An arginine on a helix of Carboxylesterase 2, from Chlorobiaceae, marks the site of interest, where it faces the acidic CDR2 loop of a nanobody binder.

Target sequence: MPRNNTMQLTYLDRPSSSPATPAQLLILLHGYGSNERDLYQIGPYVSDRHRIISVRAPLVLEREMYAWFPLAFTPEGIRVDREEAARARVLLCDFLREITRTHLPEGGKPWLMGFSQGAVMSYLAALNEPGLVSGVIALSGQLPDNAEELNLQHDHFRKLPFLVMHGTYDDVLPVGNGTQAREWLSGNIEDITYHQYGMGHEIIPEQLDQIREWLARKS

Starting nanobody: QVQLVESGGALVQPGGSLRLSCAASGFTSSISEMRWYRQAPGKEREWVAAIFYDDGEKTYEDSVKGRFTISRDDARNTVYLQMNSLKPEDTAVYYCAAKLGTVLRDPVGGGLGLHWGQGTQVTVSS

Predicted complex (target, then binder):
């Protein structure tokens, strides 16, 4: 499977099968310990019109296992180093600017779809630089606990549409993370869609149809 | 409960061949990738080969390219490592490992997100 290495981050690129006019991009962000192949396979199921860019996270854990930022596993739960997450966010935002220049020269901004740690990255990008993205699909993720501090461009941020989805028996990021994100976003953005599913920390086929419909409406 | 069980390890002379098997059971989620690793005495565990379930791509560590072949049998839920032209430096405990995909379940959690077998000993003795 050919990779693109001409930018700061490695990625897989799938041209749309029914290109939109003007062009549209969907950026896929995988979870901790995964790789750019993981979400790439579901691209055709969520859109025929968007070019699909599946990004490899920058931190190498091992061959074919990558992360946006390190996780600390403690008796109290998973800890996130805010400085490491912020550095990863800077890299992602720089990549978004470059991929936009490359594939959206006539204007427009990419859509983000992130799973788990990739959803956290999607929130961080949208909170810090809402002007870089068209909207966010957050799958089985966690809103940063400092979202209020990060939301400095509130007027721009509130215009972004969000689709948030979570599993009711997720044993990695409990469903409370999804409902907390819904609650905070409902007070801070105009357009939120939230769904829960009887699933664990995963993506099931039912979600793909709903993502496709949502993207078609918002794009 | 997921299990990976390796078999086929043996004592073999240099230039010989072996086929290792890794039988997978108890996986309720889709496997995205199967890997072989090895660990020689006193050394760190190293990656040897991988097969990706999405497109069947196979990758190999440089020192085994052309000598080792990874393959899979979906009907038996088994992955193989065919090892030819064996050398004394191939002596190690060989482990298989499974990586799960995100559709149906993402392996987030402890370690590198791999499920490991118990290992099988390969000894190449001159």
């Amino acid at each position: 499977m050919p990779r693109n290495n001409t930018m700061q981050l490695t990625y897989l690129d799938r041209p749309s099968s029914s290109p939109a006019t003007p062009a549209q991009l969907l950026i896929l962000l995988h979870g901790y310990g995964s790789n750019e192949r993981d979400l790439y396979q579901i691209g055709p199921y969520v859109s025929d019109r968007h070019r699909i860019i599946s990004v490899r996270a920058p931190l190498v854990l091992e061959r074919e296992m990558y992360a946006w930022f390190p996780l600390a596993f403690t008796p109290e739960g998973i800890r996130v180093d805010r400085e490491e997450a912020a550095r990863a966010r800077v890299l992602l935002c720089d990549f978004l600017r470059e991929i936009t220049r490359t594939h959206l020269p006539e204007g427009g901004k990419p859509w983000l779809m992130g799973f788990s740690q990739g959803a956290v990255m999607s929130y961080l990008a949208a909170l810090n630089e809402p002007g870089l993205v068209s909207g966010v699909i957050a799958l089985s993720g966690q809103l940063p606990d400092n979202a209020e501090e990060l939301n400095l461009q509130h007027d721009h941020f509130r215009k972004l549409p969000f689709l948030v989805m979570h599993g009711t028996y997720d044993d990695v990021l409990p469903v409370g993370n999804g409902t907390q994100a819904r609650e905070w976003l409902s007070g801070n953005i105009e357009d939120i869609t939230y769904h829960q599913y009887g699933m664990g920390h995963e993506i099931i086929p039912e979600q793909l149809d709903q993502i496709r419909e949502w993207l078609a409406r918002k794009s | 409960q997921v299990q990976l069980v390796e078999s086929g390890g043996a004592l073999v002379q240099p230039g010989g061949s072996l086929r290792l098997s890794c039988a997978a059971s108890g996986f309720t989620s889709s496997i995205s990738e199967m890997r072989w690793y090895r660990q020689a005495p006193g050394k760190e565990r190293e990656w040897v080969a991988a097969i990706f379930y999405d497109d069947g791509e196979k990758t190999y560590e440089d020192s085994v390219k052309g000598r080792f072949t990874i393959s899979r049998d979906d009907a038996r839920n088994t992955v193989y490592l065919q090892m030819n032209s064996l050398k004394p430096e191939d002596t190690a405990v060989y482990y298989c490992a499974a990586k799960l995909g995100t559709v149906l379940r993402d392996p987030v959690g402890g370690g590198l997100g791999l499920h490991w077998g118990q290992g099988t000993q390969v000894t190449v003795s001159s």

The binder's CDR2 surrounds that arginine, target R37, while its CDR1 meets target E62 and its CDR3 reaches target D38 and I203. Numbering runs sequentially along each chain, not by an antibody scheme, and all changes are in the binder. Every structure and outcome here is computed rather than measured.

## Step 1: Position 99

What does K to W at position 99, in CDR3, do?

Prediction: It is expected to reduce affinity. The lysine hydrogen-bonds to the backbone of target G33 and rests against M65. Tryptophan yields no reliable model of the complex, perhaps because its ring is too bulky. The starting design remains the current lead.

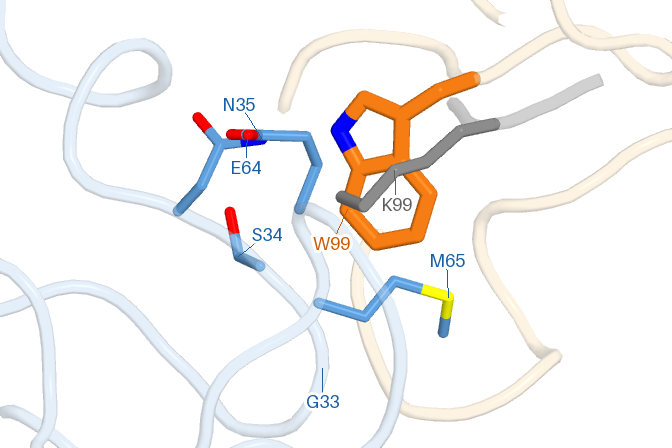
K to W at position 99, with the old side chain gray, the new one orange, and target residues including G33 and M65 blue. Only one of the repeated predictions is pictured each time, with dashes for its possible hydrogen bonds; only those that persist from model to model count as bonds in the text.

## Step 2: Positions 99 and 103

What if K to N at position 99 accompanies V to F at position 103?

Prediction: The pair is predicted to strengthen binding and becomes the current lead. Binder N99 loses the bond to target G33. Where valine met only target I42, phenylalanine also covers I203, I204, P205 and L208. This nonpolar patch plausibly suits a ring, but the step cannot credit either change alone.

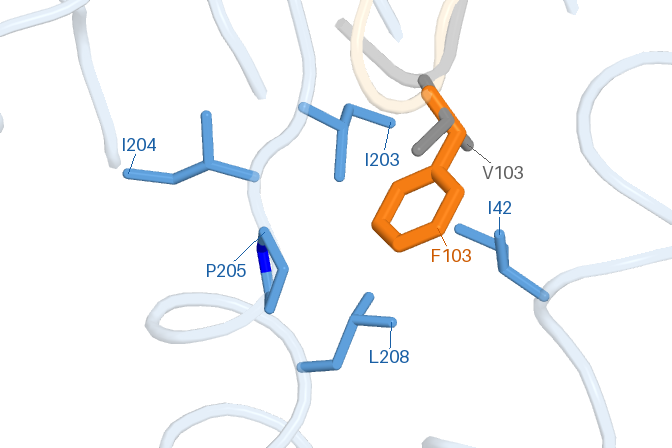
V to F at position 103, beside target I42, I203, I204, P205 and L208.

## Step 3: Position 104

How does L to V at position 104, in CDR3, fare?

Prediction: This variant is predicted to bind worse. Valine keeps the backbone hydrogen bond with target I203 but leans on E202 instead of P205. Elsewhere, binder L112 gains contact with target H201, and binder D54 loses target Q41. These exchanges offer no clear explanation.

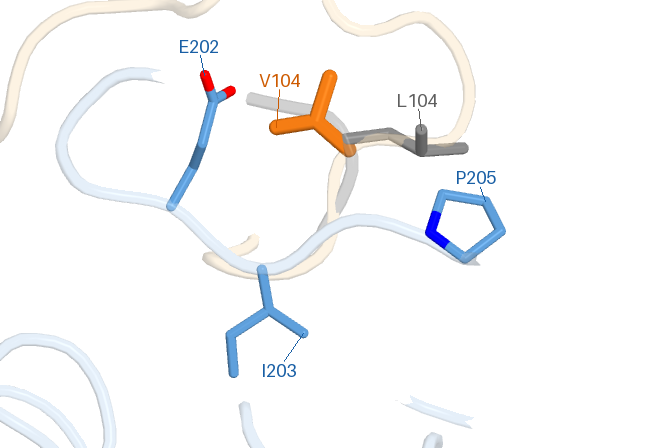
L to V at position 104, near target E202, I203 and P205.

## Step 4: Position 52

What follows from F to K at position 52, in CDR2?

Prediction: A large drop in affinity is expected. The ring lies against target R37 and E64, whereas the lysine variant finds no dependable placement. Losing a flat surface and adding positive charge near an arginine may both matter.

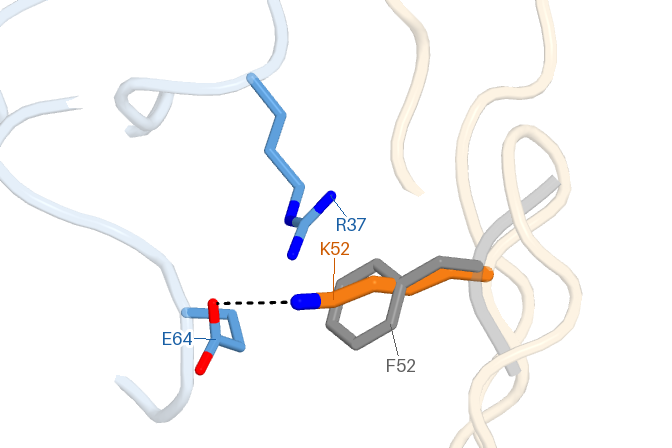
F to K at position 52, with target R37 and E64.

## Step 5: Position 102

What about T to Y at position 102, in CDR3?

Prediction: The change is predicted to weaken binding greatly. Threonine hydrogen-bonds to target D38, pairs backbones with I203, and nestles against F115 and E202. With tyrosine the modelled complex is uncertain, suggesting too little room for a ring.

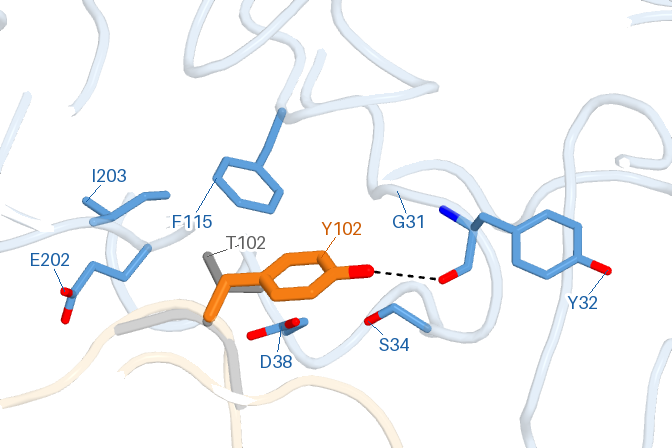
T to Y at position 102, among target D38, F115, E202 and I203.

## Step 6: Position 104

How does L to N at position 104 compare with the current lead?

Prediction: It is expected to enhance affinity, and it is carried forward. Asparagine retains the backbone bond with target I203 and gives up leucine's contact with P205. A polar side chain may suit this spot, though the contacts do not explain the gain.

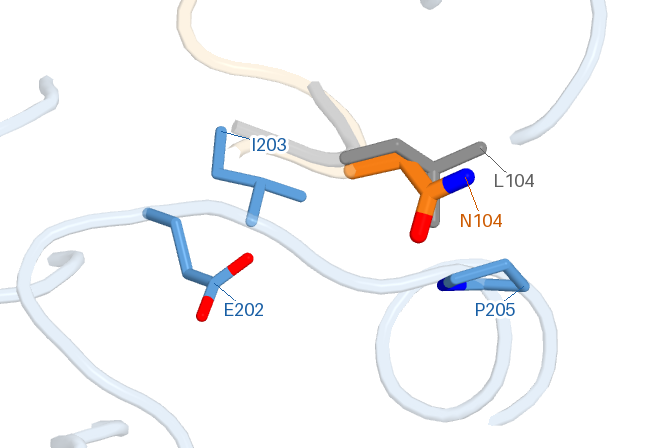
L to N at position 104, near target E202, I203 and P205.

## Step 7: Positions 55 and 111

What happens with D to E at position 55 and G to Y at position 111?

Prediction: The variant is predicted to bind far worse. In CDR2, binder D55 forms a salt bridge with target R37 and hydrogen-bonds to the M1 backbone. In CDR3, binder G111 only grazes target V172. The two larger residues leave no trustworthy binding geometry, and either could be responsible.

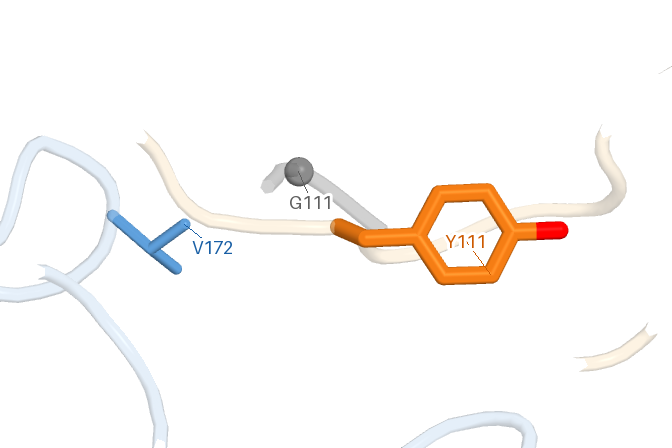
G to Y at position 111, with target V172.

## Step 8: Positions 54 and 110

What comes of D to Y at position 54, in CDR2, with G to T at position 110, in CDR3?

Prediction: Together they are expected to reduce affinity sharply. Tyrosine lies against target Y40 and Q41 but forfeits aspartate's salt bridge with R37. Glycine brushes target H201, while threonine makes no lasting contact. New hydrogen bonds elsewhere, to target N35 and E64, apparently fail to compensate.

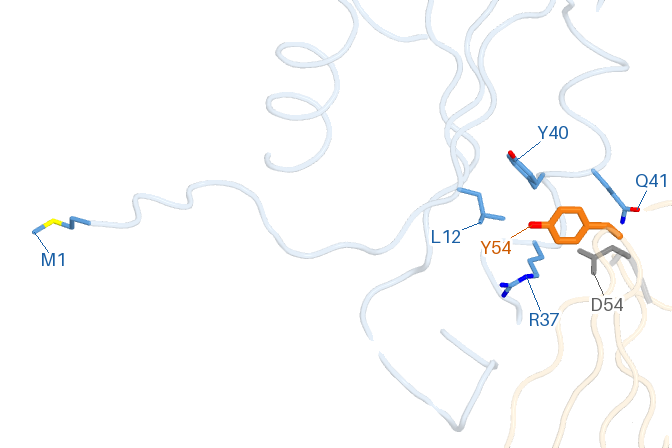
D to Y at position 54, near target R37, Y40 and Q41.

## Step 9: Position 54

And D to V at position 54, on its own?

Prediction: Weaker binding is predicted. Valine touches target R37 and Q41 but cannot form the salt bridge, and binder D55 loses its hydrogen bond to target M1. The negative charge at position 54 therefore seems useful.

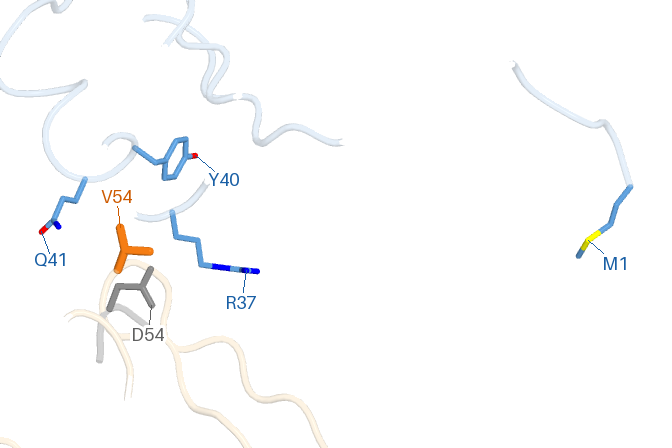
D to V at position 54, beside target M1, R37 and Q41.

## Step 10: Position 103

What does the reversal, F to V at position 103, do?

Prediction: Affinity is expected to stay about the same, and the current lead keeps F103. Valine only skims target I42 and I203, leaving most of the ring's patch uncovered, and binder R105 loses its bond to target H201. The contacts do not explain why this costs so little.

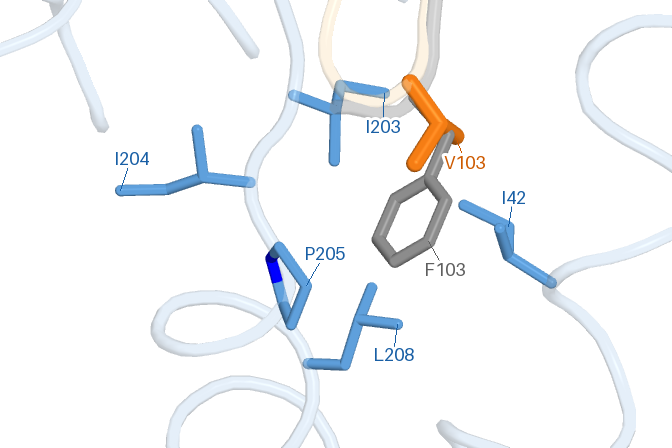
F to V at position 103, with target I42, I203, I204, P205 and L208.

## Step 11: Position 99

How does another reversal, N to K at position 99, fare?

Prediction: This design is predicted to bind better and becomes the current lead. Asparagine hardly reaches the target, whereas lysine again bonds to the backbone of target G33 and lies along M65. Its long, flexible chain, tipped with a hydrogen-bond donor, probably allows both.

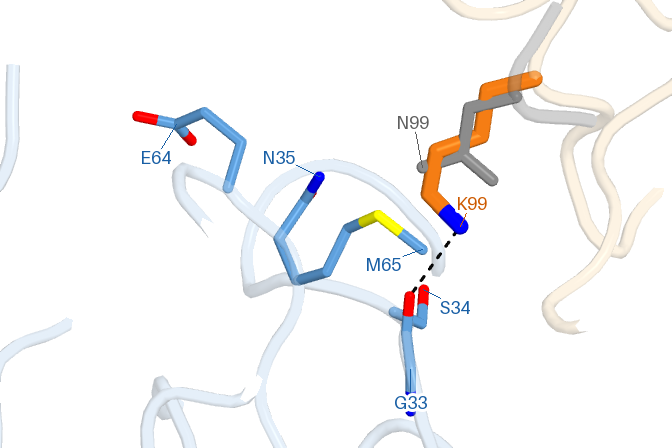
N to K at position 99, near target G33, N35, E64 and M65.

## Step 12: Positions 54 and 99

What if D to Q at position 54 joins K to T at position 99?

Prediction: The combination is predicted to weaken binding substantially. Glutamine still touches target Q41 but loses the hydrogen bond to it and the salt bridge with R37. Threonine keeps neither of lysine's contacts with target G33 and M65. Both losses may contribute.

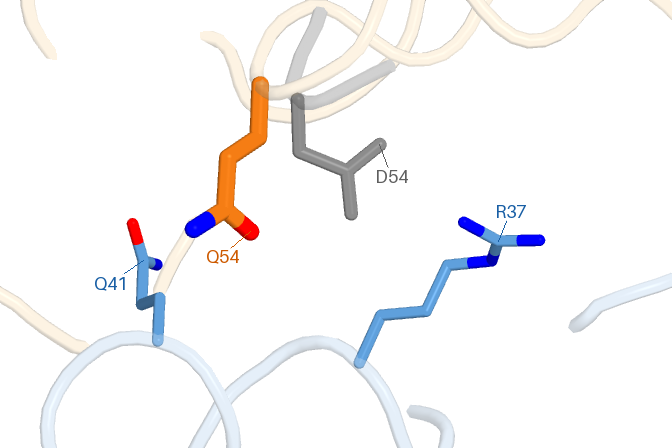
D to Q at position 54, with target R37 and Q41.

## Step 13: Positions 35 and 102

What results from R to Q at position 35, in CDR1, plus T to N at position 102?

Prediction: Much lower affinity is expected. Binder R35 forms a salt bridge with target E62, bonds to the R63 backbone and touches M65, while binder T102 bonds to target D38. The variant cannot be placed with confidence, and the two effects cannot be separated.

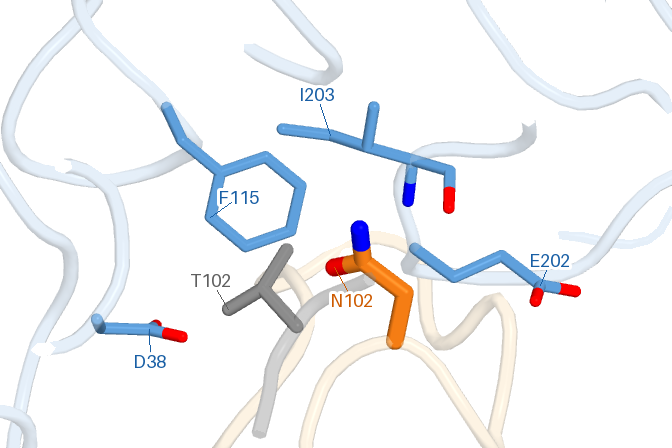
T to N at position 102, laid onto the earlier design's pose, with target D38, F115, E202 and I203.

## Step 14: Positions 52 and 102

How do F to R at position 52 and T to H at position 102 fare together?

Prediction: The resulting nanobody is predicted to bind much worse. No convincing complex emerges. Arginine may be repelled by target R37, where phenylalanine rests, and histidine may crowd threonine's place between target D38 and F115.

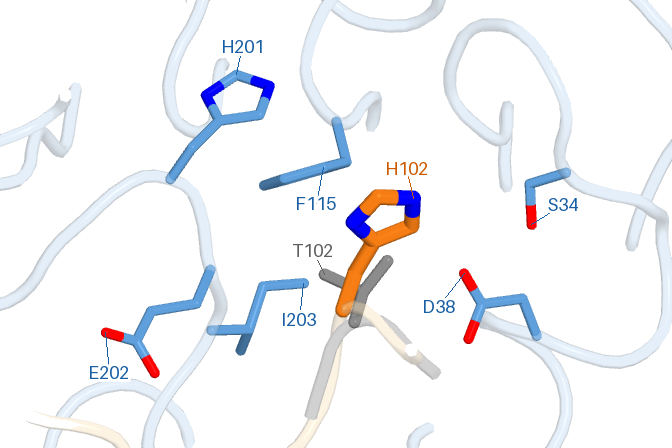
T to H at position 102, among target D38, F115, H201 and I203.

## Step 15: Positions 99 and 105

What about K to V at position 99 with R to H at position 105, both in CDR3?

Prediction: These changes are expected to reduce affinity greatly. Valine loses hold of target G33 and M65. Arginine bonds to the backbone of target H201 and, through its own backbone, to E202, whereas histidine merely brushes P205. A new bond from binder N104 to target E202 seems insufficient to offset this.

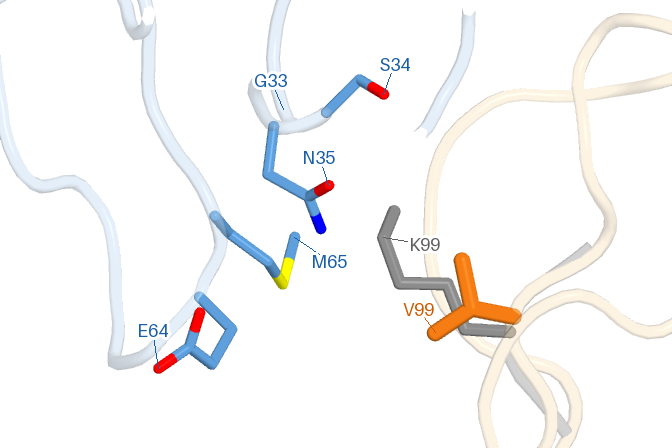
K to V at position 99, near target G33 and M65.

## Step 16: Position 102

What does T to I at position 102 do?

Prediction: Far weaker binding is predicted. Isoleucine keeps the backbone pairing with target I203 and touches L39, but the hydrogen bonds to D38 and contacts with F115 and E202 disappear. Binder R105 also loses its bond to target H201. Threonine's hydroxyl and compact size probably both count.

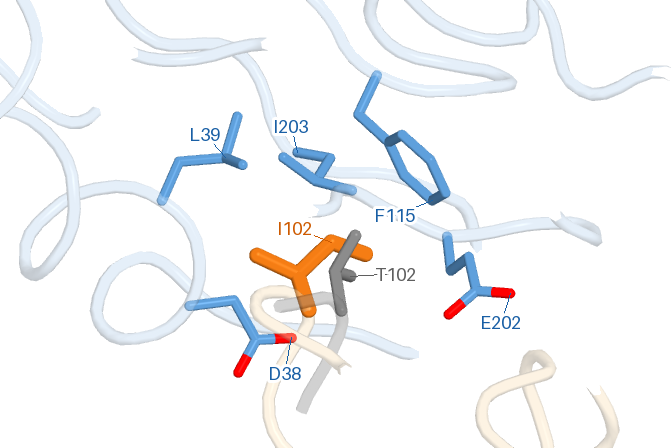
T to I at position 102, with target D38, L39, F115 and I203.

## Step 17: Position 105

What follows from R to D at position 105?

Prediction: The charge reversal is expected to reduce affinity steeply. The binder's backbone still bonds to target E202, but the link to the H201 backbone is gone. Aspartate's side chain cannot donate that hydrogen bond, and it may also be repelled by target E202.

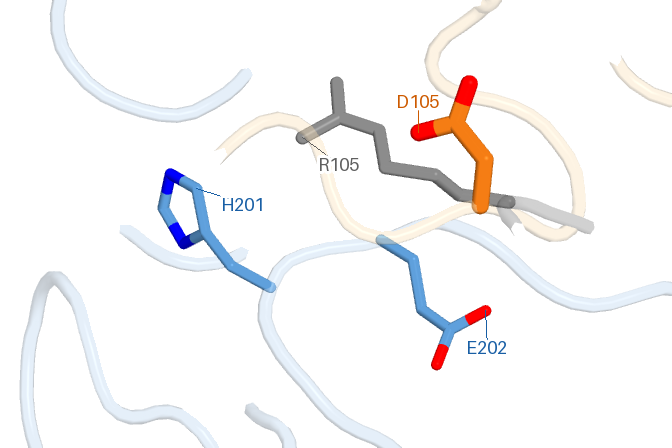
R to D at position 105, beside target H201 and E202.

## What this target wants

The best design is that of step 11, which is predicted to bind far better than the start. It carries V to F at position 103 and L to N at position 104, with lysine restored at position 99.

Final sequence: QVQLVESGGALVQPGGSLRLSCAASGFTSSISEMRWYRQAPGKEREWVAAIFYDDGEKTYEDSVKGRFTISRDDARNTVYLQMNSLKPEDTAVYYCAAKLGTFNRDPVGGGLGLHWGQGTQVTVSS

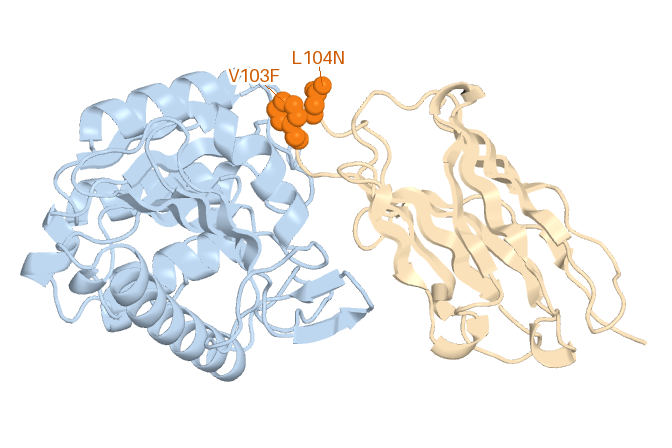
The whole final complex, with the target pale blue, the binder pale orange, and side chains that differ from the start as orange spheres.

In the binder's CDR3, the predictions favor a small, hydroxyl-bearing T102 for target D38, and long hydrogen-bond donors, K99 and R105, for the target backbone at G33 and H201. They prefer asparagine to leucine or valine at position 104. Binder F103 covers a nonpolar patch, although valine does about as well when compared directly.

In CDR2, they favor an aromatic F52 and an acidic D54 against target R37. Binder D55 and E57 also pair with that arginine, and binder R35 and Y37 engage target E62, but none of these is tested alone.

The predictions argue against bulky or nonpolar replacements at position 102, positive charge at 52, loss of the acid at 54, an acid at 105, and shorter or bulkier substitutes for lysine at 99.